The target is a HIT domain-containing protein.

Target sequence: MCVFCNKINFILENELAGAFYDTSPVNKGHMLIIPKKHKVDYFDLSIEEKIAIDKLLQEGKQLLDEKYQPDAYNIGANCGVDAGQSILHCHIHLIPRYHGDMLEPKGGVRGVIPSKHAY

Starting minibinder sequence: NRVLTARELRRQLVAWLRRNGYGALARQVPARIPRKYQDMLQQILEQLQMTDSASTKRRLVRWARSVIARARQ

Predicted complex (target, then binder):
Amino acid sequence: MCVFCNKINFILENELAGAFYDTSPVNKGHMLIIPKKHKVDYFDLSIEEKIAIDKLLQEGKQLLDEKYQPDAYNIGANCGVDAGQSILHCHIHLIPRYHGDMLEPKGGVRGVIPSKHAY
Amino acid sequence: NRVLTARELRRQLVAWLRRNGYGALARQVPARIPRKYQDMLQQILEQLQMTDSASTKRRLVRWARSVIARARQ
């Protein structure tokens, strides 16, 4: 049974997508944006669903800017088990970043393979 | 859908793979799927049964192959 298909209290929502806070956040305000229809990953989304998700990414950033004033953001998705996807319902991470949350932040999403983060 | 037992999961997964032309992969599914991999294989099976997208099915089968390979180690 898909945990994201069950009742979710979205904090932001539109016709095709919803957003809510991650219960295991990387940083304060870590948000997940998902299609309402069960799509397995980003590559399963229709163009309309991608647009709806992008609108919630913009709204989510605005909300997080107002509430937490983060210094930066990472956006990403895990597409497949070998990329660490544990729930097969597409979810896009919006991760607020704060000055000092990492000693050497240069590299960003390269850190999905920790030995490759620095360059 | 309800959580399948390991035996039910294996039986349904093997049946789906054979029926859909993945007989070689079906033969690689271990007789007892380790608990660690049962949830992911059940999610994959549910999606294989639900999707009408050929490209999504191919990705799901590729992911199943990876999990089955780990389950055999």

All the structures and binding outcomes that follow come from computation, and none has been measured.

## Variant 1: Q43L and E46R

Making Q43L and E46R in the binder's third helix brings a large predicted loss. In the parent, Q43 hydrogen bonds to the backbone of target S86 and L88 and rests against L88, while E46 only grazes target M1. The variant cannot be placed reliably, so its contacts are unknown. A leucine side chain cannot make hydrogen bonds, a plausible cause, although the charge reversal at 46 may contribute.

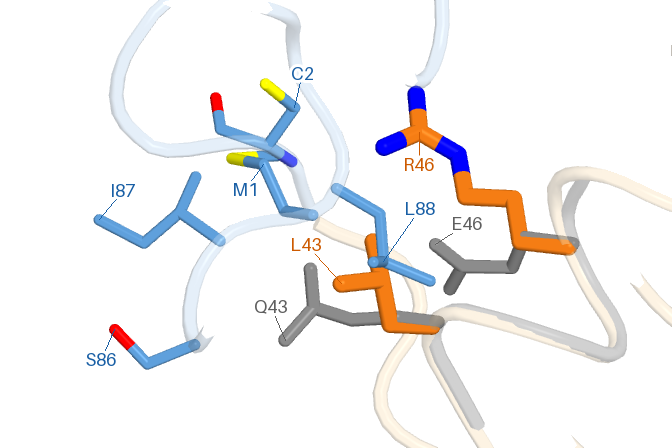
Q43L and E46R, laid onto the parent's pose near target M1, S86 and L88, with old side chains gray, new ones orange and target residues blue. In every panel, a dashed line is a polar contact in that particular model; the description keeps to bonds found in a majority of the models.

## Variant 2: I44T and E46W

I44T with E46W also gives a large predicted loss. Both helix 3 residues are marginal contacts in the parent, I44 with target L88 and E46 with target M1, and the variant has no trustworthy pose. Such faint contacts do not explain the result. Threonine is more polar and less suited to a helix than isoleucine, and tryptophan is bulky, so either could be responsible.

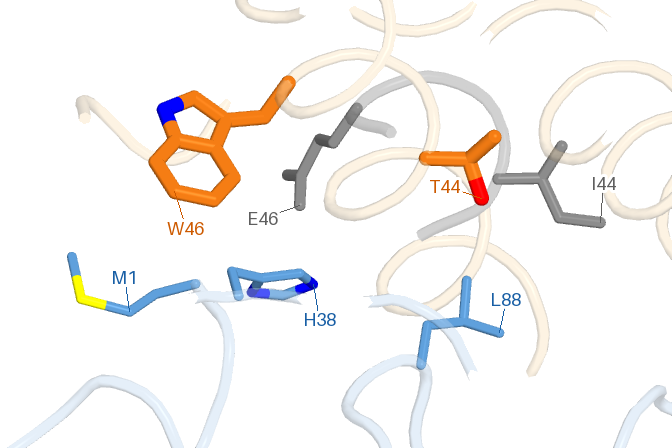
E46W and I44T beside target M1, H38 and L88.

## Variant 3: D39N and V67L

The pair D39N and V67L leaves predicted binding essentially unchanged. On helix 3, N39 brushes target S86 just as the aspartate does. On helix 4, L67 takes over the valine's nonpolar contact with target V81, while binder W63 loses touch with target D41. These conservative substitutions seem tolerated together, but the parent stays.

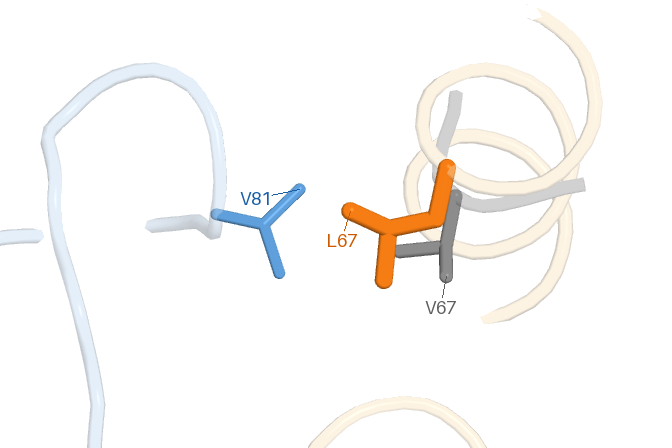
V67L next to target V81.

## Variant 4: I44L and W63Q

A predicted loss follows from I44L and W63Q. The parent's W63, on helix 4, spreads its ring across target V40, D41, G80, V81 and L88, and I44 sits at the edge of that same L88. The variant's placement is uncertain. Glutamine may give up the ring's coverage without supplying a useful replacement, though the reshaped side chain at 44 could matter too.

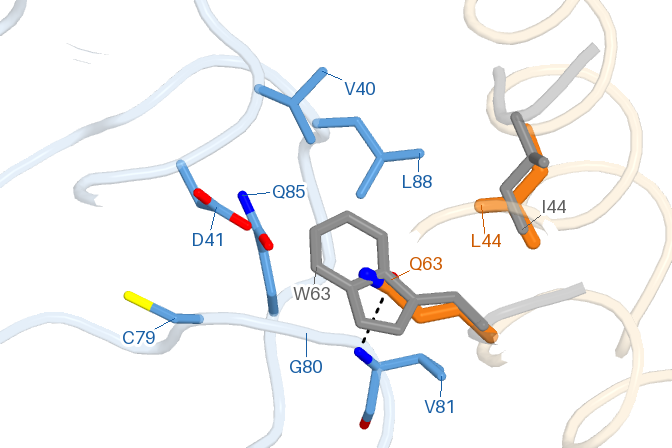
W63Q and I44L with target residues including V40, D41, V81 and L88.

## Variant 5: Q43E and S66A

Combining Q43E with S66A produces a large predicted loss. No dependable pose emerges, but both substitutions remove a hydrogen-bond donor. Glutamate keeps the shape of binder Q43, yet it cannot donate to backbone carbonyls around target S86 and L88. Alanine lacks the hydroxyl with which binder S66, on helix 4, bonds to target D82. Their separate costs cannot be told apart.

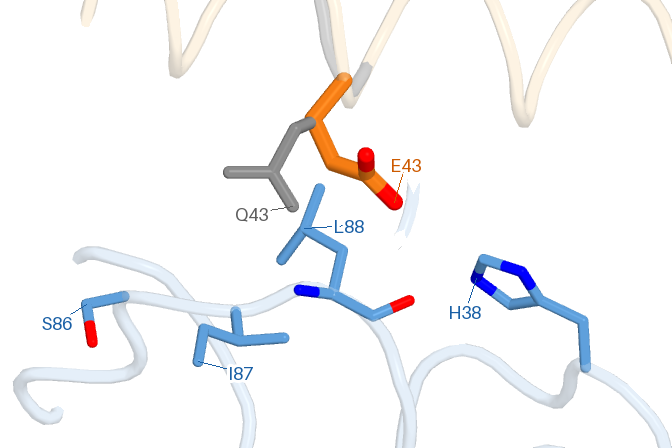
Q43E superimposed on the parent's pose, near target H38, S86, I87 and L88.

## Variant 6: D39E and S66G

With D39E and S66G, the result is a predicted loss. The parent's D39 hardly reaches target S86, whereas its S66 hydrogen bonds to target D82. Glycine cannot make that side-chain bond and tends to loosen helices, making it the likelier culprit. This remains an inference, since the variant's binding position is unresolved.

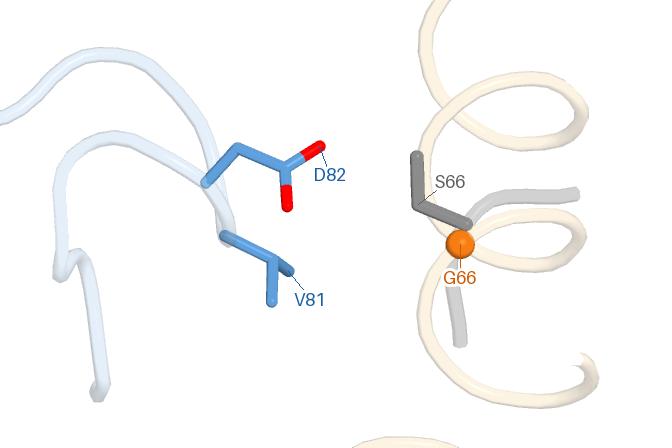
S66G beside target V81 and D82.

## Variant 7: Q47S and W63D

Together, Q47S and W63D deliver a predicted gain. On helix 3, S47 keeps the hydrogen bond to target H38 but gives up the glutamine's packing against H38 and V40. D63 trades the tryptophan's broad coverage for a hydrogen bond to the backbone of target V81, while still touching that residue. Elsewhere, binder N1, I44 and M50 settle against target M1, L88 and H38, respectively.

Smaller side chains may let the binder seat differently, and an aspartate is well suited to accepting a hydrogen bond from a loop's backbone NH. Neither substitution can take the credit alone. Both are carried forward in the new parent.

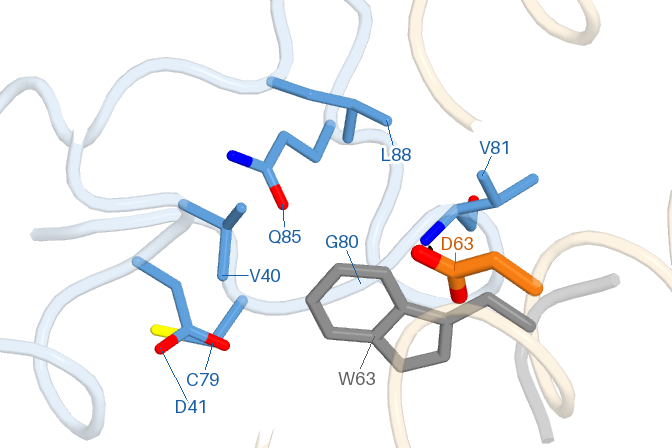
W63D among target residues including V40, G80, V81 and L88.

## Variant 8: L60F and D63L

L60F and D63L, both on helix 4, cause a large predicted loss. The parent's L60 lies against target V40, and its D63 bonds to the backbone of target V81. Leucine at 63 cannot keep that bond, and phenylalanine at 60 may crowd the space beside V40. Without a reliable pose, neither explanation can be checked.

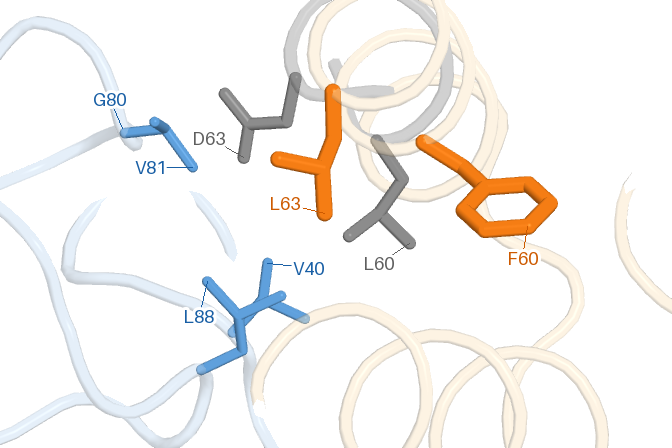
D63L and L60F overlaid on the parent's pose, with target V40, G80, V81 and L88.

## Variant 9: R59I and L60V

Introducing R59I and L60V on helix 4 leads to a predicted loss. The salt bridge from binder R59 to target D41 disappears, and I59 leans on target V40 instead. V60 retains the leucine's contact with V40, and binder E46 gains one with target M1. The added packing apparently fails to make up for the charge pair, though two adjacent beta-branched residues may also weaken the helix.

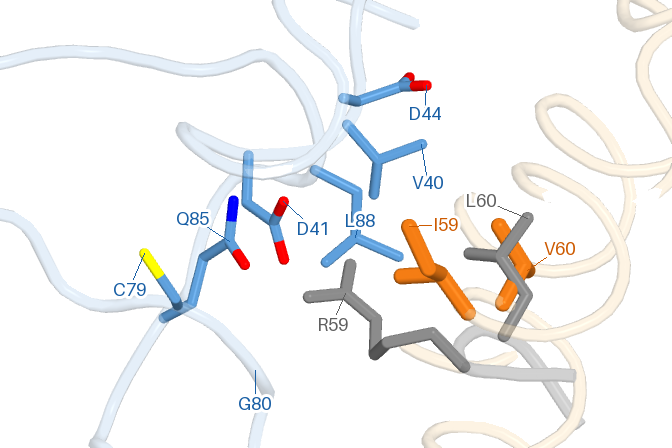
R59I and L60V near target V40, D41 and D44.

## Variant 10: R59E and S66W

The predicted loss from R59E and S66W is large. In the parent, R59 pairs with target D41 and S66 bonds to target D82. The variant has no credible pose, but the chemistry suggests trouble at both acids: glutamate would face D41 with a like charge, and tryptophan would put a large ring where a small hydroxyl meets D82.

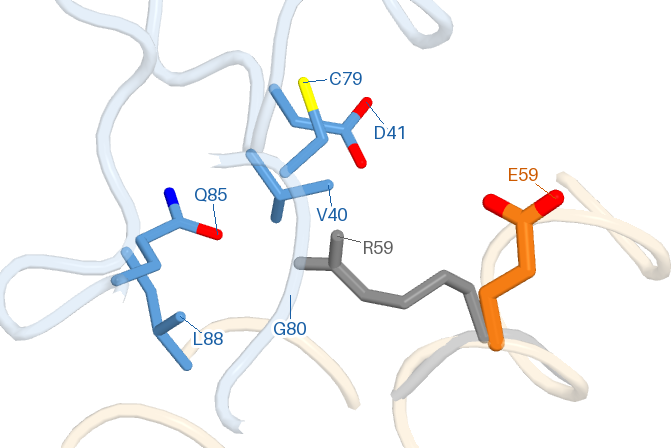
R59E mapped onto the parent's pose, with target residues including V40 and D41.

## Variant 11: M50L and D63E

M50L plus D63E comes out as a predicted loss. On helix 3, L50 touches target H38 as the methionine does. E63 contacts target G80 and V81, but it loses the backbone hydrogen bond and brings its charge close to target D41. One extra methylene seems enough to misplace the carboxylate, although M50L may share the cost.

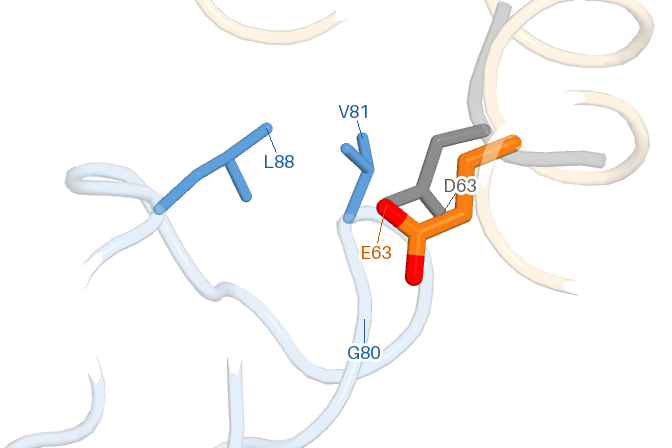
D63E alongside target G80, V81 and L88.

## Variant 12: Q42R and D63L

Here Q42R accompanies D63L, for a predicted loss. On helix 3, Q42 skims target M1, whereas R42 finds no lasting partner. L63 nestles against target V81 and L88 but forfeits the backbone bond. Further along helix 4, S66 loses its bond to target D82 and V67 leaves target V81. Binder E46 picks up contacts with target M1 and C2, including a bond to the C2 backbone, but these apparently do not offset the weakened hold of helix 4.

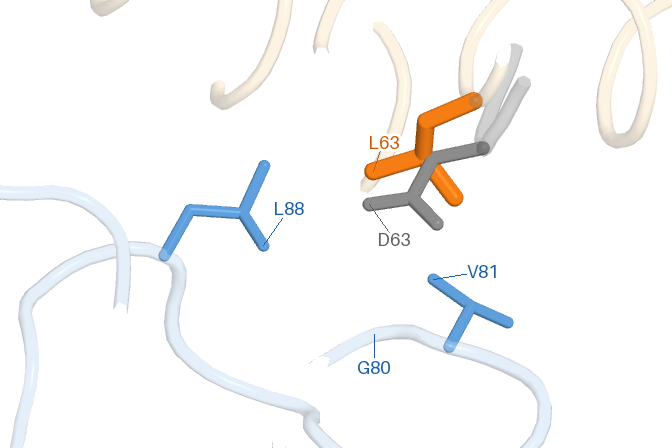
D63L with target G80, V81 and L88.

## Variant 13: Y37H and L48A

Y37H and L48A yield a predicted gain. Neither helix 3 position makes a persistent contact with the target, before or after, so the contacts do not explain it. An effect on the binder's own fold is possible. This variant becomes the parent, adding both substitutions to Q47S and W63D.

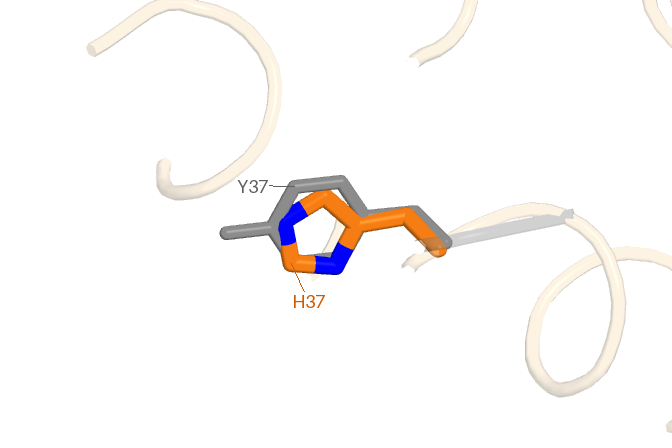
Y37H, with no target residue near enough to be drawn.

## Variant 14: M40Y and D63L

Pairing M40Y with D63L results in a large predicted loss. On helix 3, Y40 keeps the methionine's contacts with target V81, S86 and L88 and adds hydrogen bonds to the backbone of target V81 and Q85. L63 lies against target G80, V81 and L88, without the aspartate's bond.

The interface looks richer, which shows why new contacts alone are a poor guide. All three variants carrying D63L lose ground, suggesting that the missing bond matters, and the rigid tyrosine may also fit less comfortably than flexible methionine.

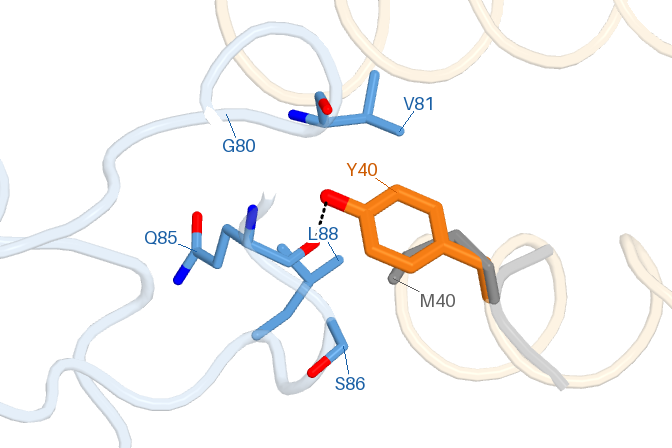
M40Y beside target V81, Q85, S86 and L88.

## Variant 15: R2E and R59Y

A large predicted loss comes with R2E and R59Y. Binder R2, in the N-terminal loop, has no stable target contact in the parent, while R59 forms the salt bridge to target D41. The variant cannot be positioned with confidence. Tyrosine, like isoleucine and glutamate before it, offers D41 no positive charge, which points toward position 59 without clearing R2E.

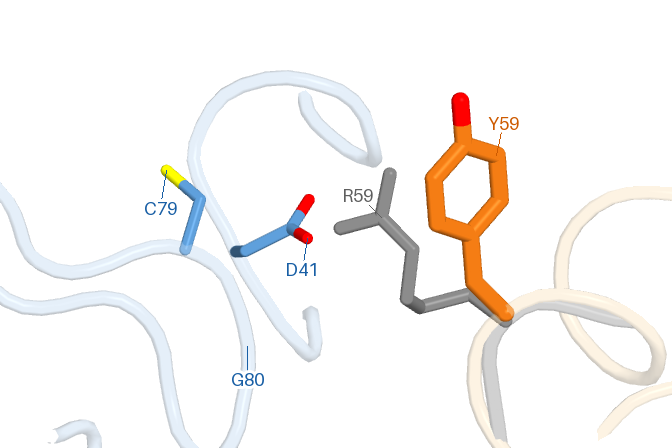
R59Y placed on the parent's pose, near target D41, C79 and G80.

## Variant 16: I44V and S66K

I44V and S66K amount to a predicted loss. The shorter V44 only just reaches target L88, where the isoleucine packs properly. K66 replaces the serine's hydrogen bond with packing and a salt bridge to target D82, and binder E46 gains a bond to the backbone of target C2. Binder R70 already pairs with D82 in the starting design, so another positive charge may add little, while the thinner contact with L88 may be a real cost.

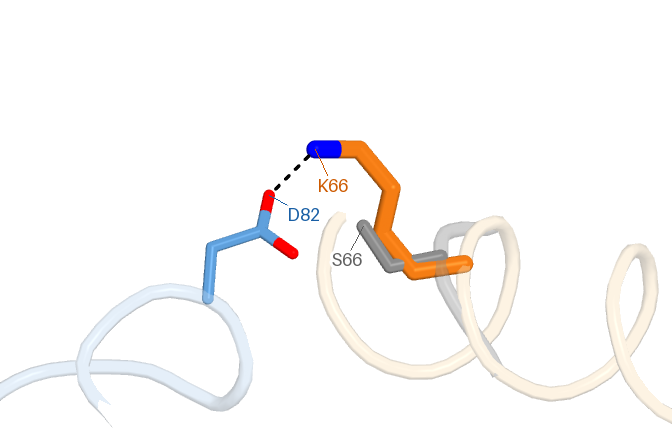
S66K next to target D82.

## Variant 17: N1Q and S53D

The loop substitutions N1Q and S53D bring a predicted gain. Binder Q1 touches target M1 as lightly as the asparagine does. S53 has no regular target contact, and D53 sits near the like charge of target D44, ordinarily a drawback. Binder D63 adds a contact with target G80, perhaps reflecting slightly closer seating, but the contacts offer no clear explanation. Both substitutions pass into the new parent.

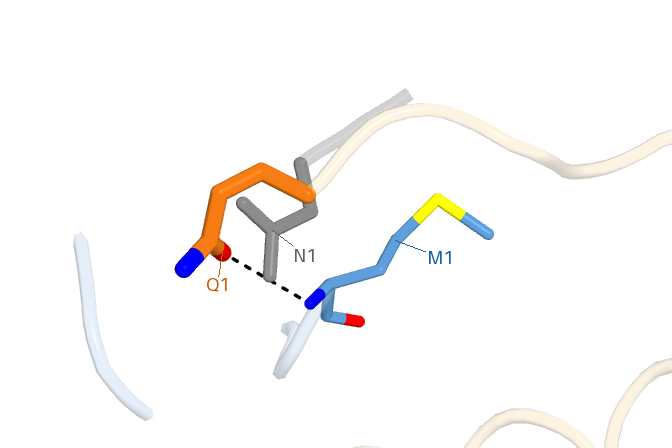
N1Q near target M1.

## Variant 18: L60A and D63A

Trimming helix 4 with L60A and D63A incurs a large predicted loss. The parent's L60 covers target V40, and its D63 touches target G80 and V81 while bonding to the V81 backbone. Alanine probably reaches too little of V40 and cannot make the aspartate's bond. No reliable pose is available to confirm this, and the parent stands.

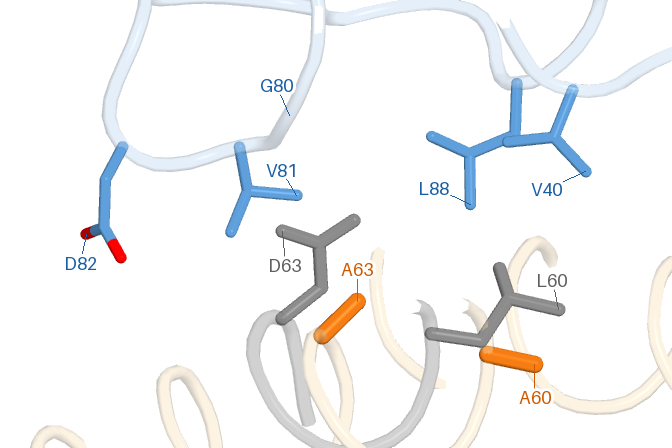
D63A and L60A with target V40, G80, V81, D82 and L88.

## The final design

Variant 17 is the best overall, with a large predicted gain over the start and a confidently modelled interface. It carries N1Q, Y37H, Q47S, L48A, S53D and W63D.

Final sequence: QRVLTARELRRQLVAWLRRNGYGALARQVPARIPRKHQDMLQQILESAQMTDDASTKRRLVRDARSVIARARQ

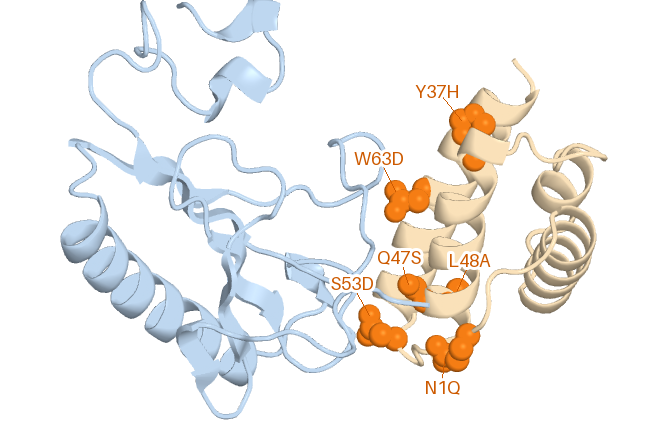
The final complex, with the target pale blue, the binder pale orange and side chains that differ from the start shown as orange spheres.

## What this target wants

The predictions favor a binder whose helices 3 and 4 combine modest nonpolar side chains with precisely placed polar ones. Because substitutions come in pairs, each preference is an inference.

On helix 3, they favor a glutamine at 43 to bond with the backbone of target S86 and L88, flanked by flexible M40 and nonpolar I44 against L88. Binder S47 and M50 meet target H38, and E46 bonds to the backbone of target M1.

On helix 4, they favor a short hydrogen-bond acceptor, aspartate, at 63 for the backbone of target V81, with medium-sized aliphatic residues at 60 and 67 for target V40 and V81. The target's acids each have partners on the binder: T56 for D44, R59 for D41, and S66 and R70 for D82.

The predictions argue against removing the positive charge at binder position 59, replacing Q43 or S66, lengthening D63 or making it nonpolar, and putting aromatic rings at 40 or 60. Extra contacts that come at the expense of these polar pairings do not bring a predicted gain.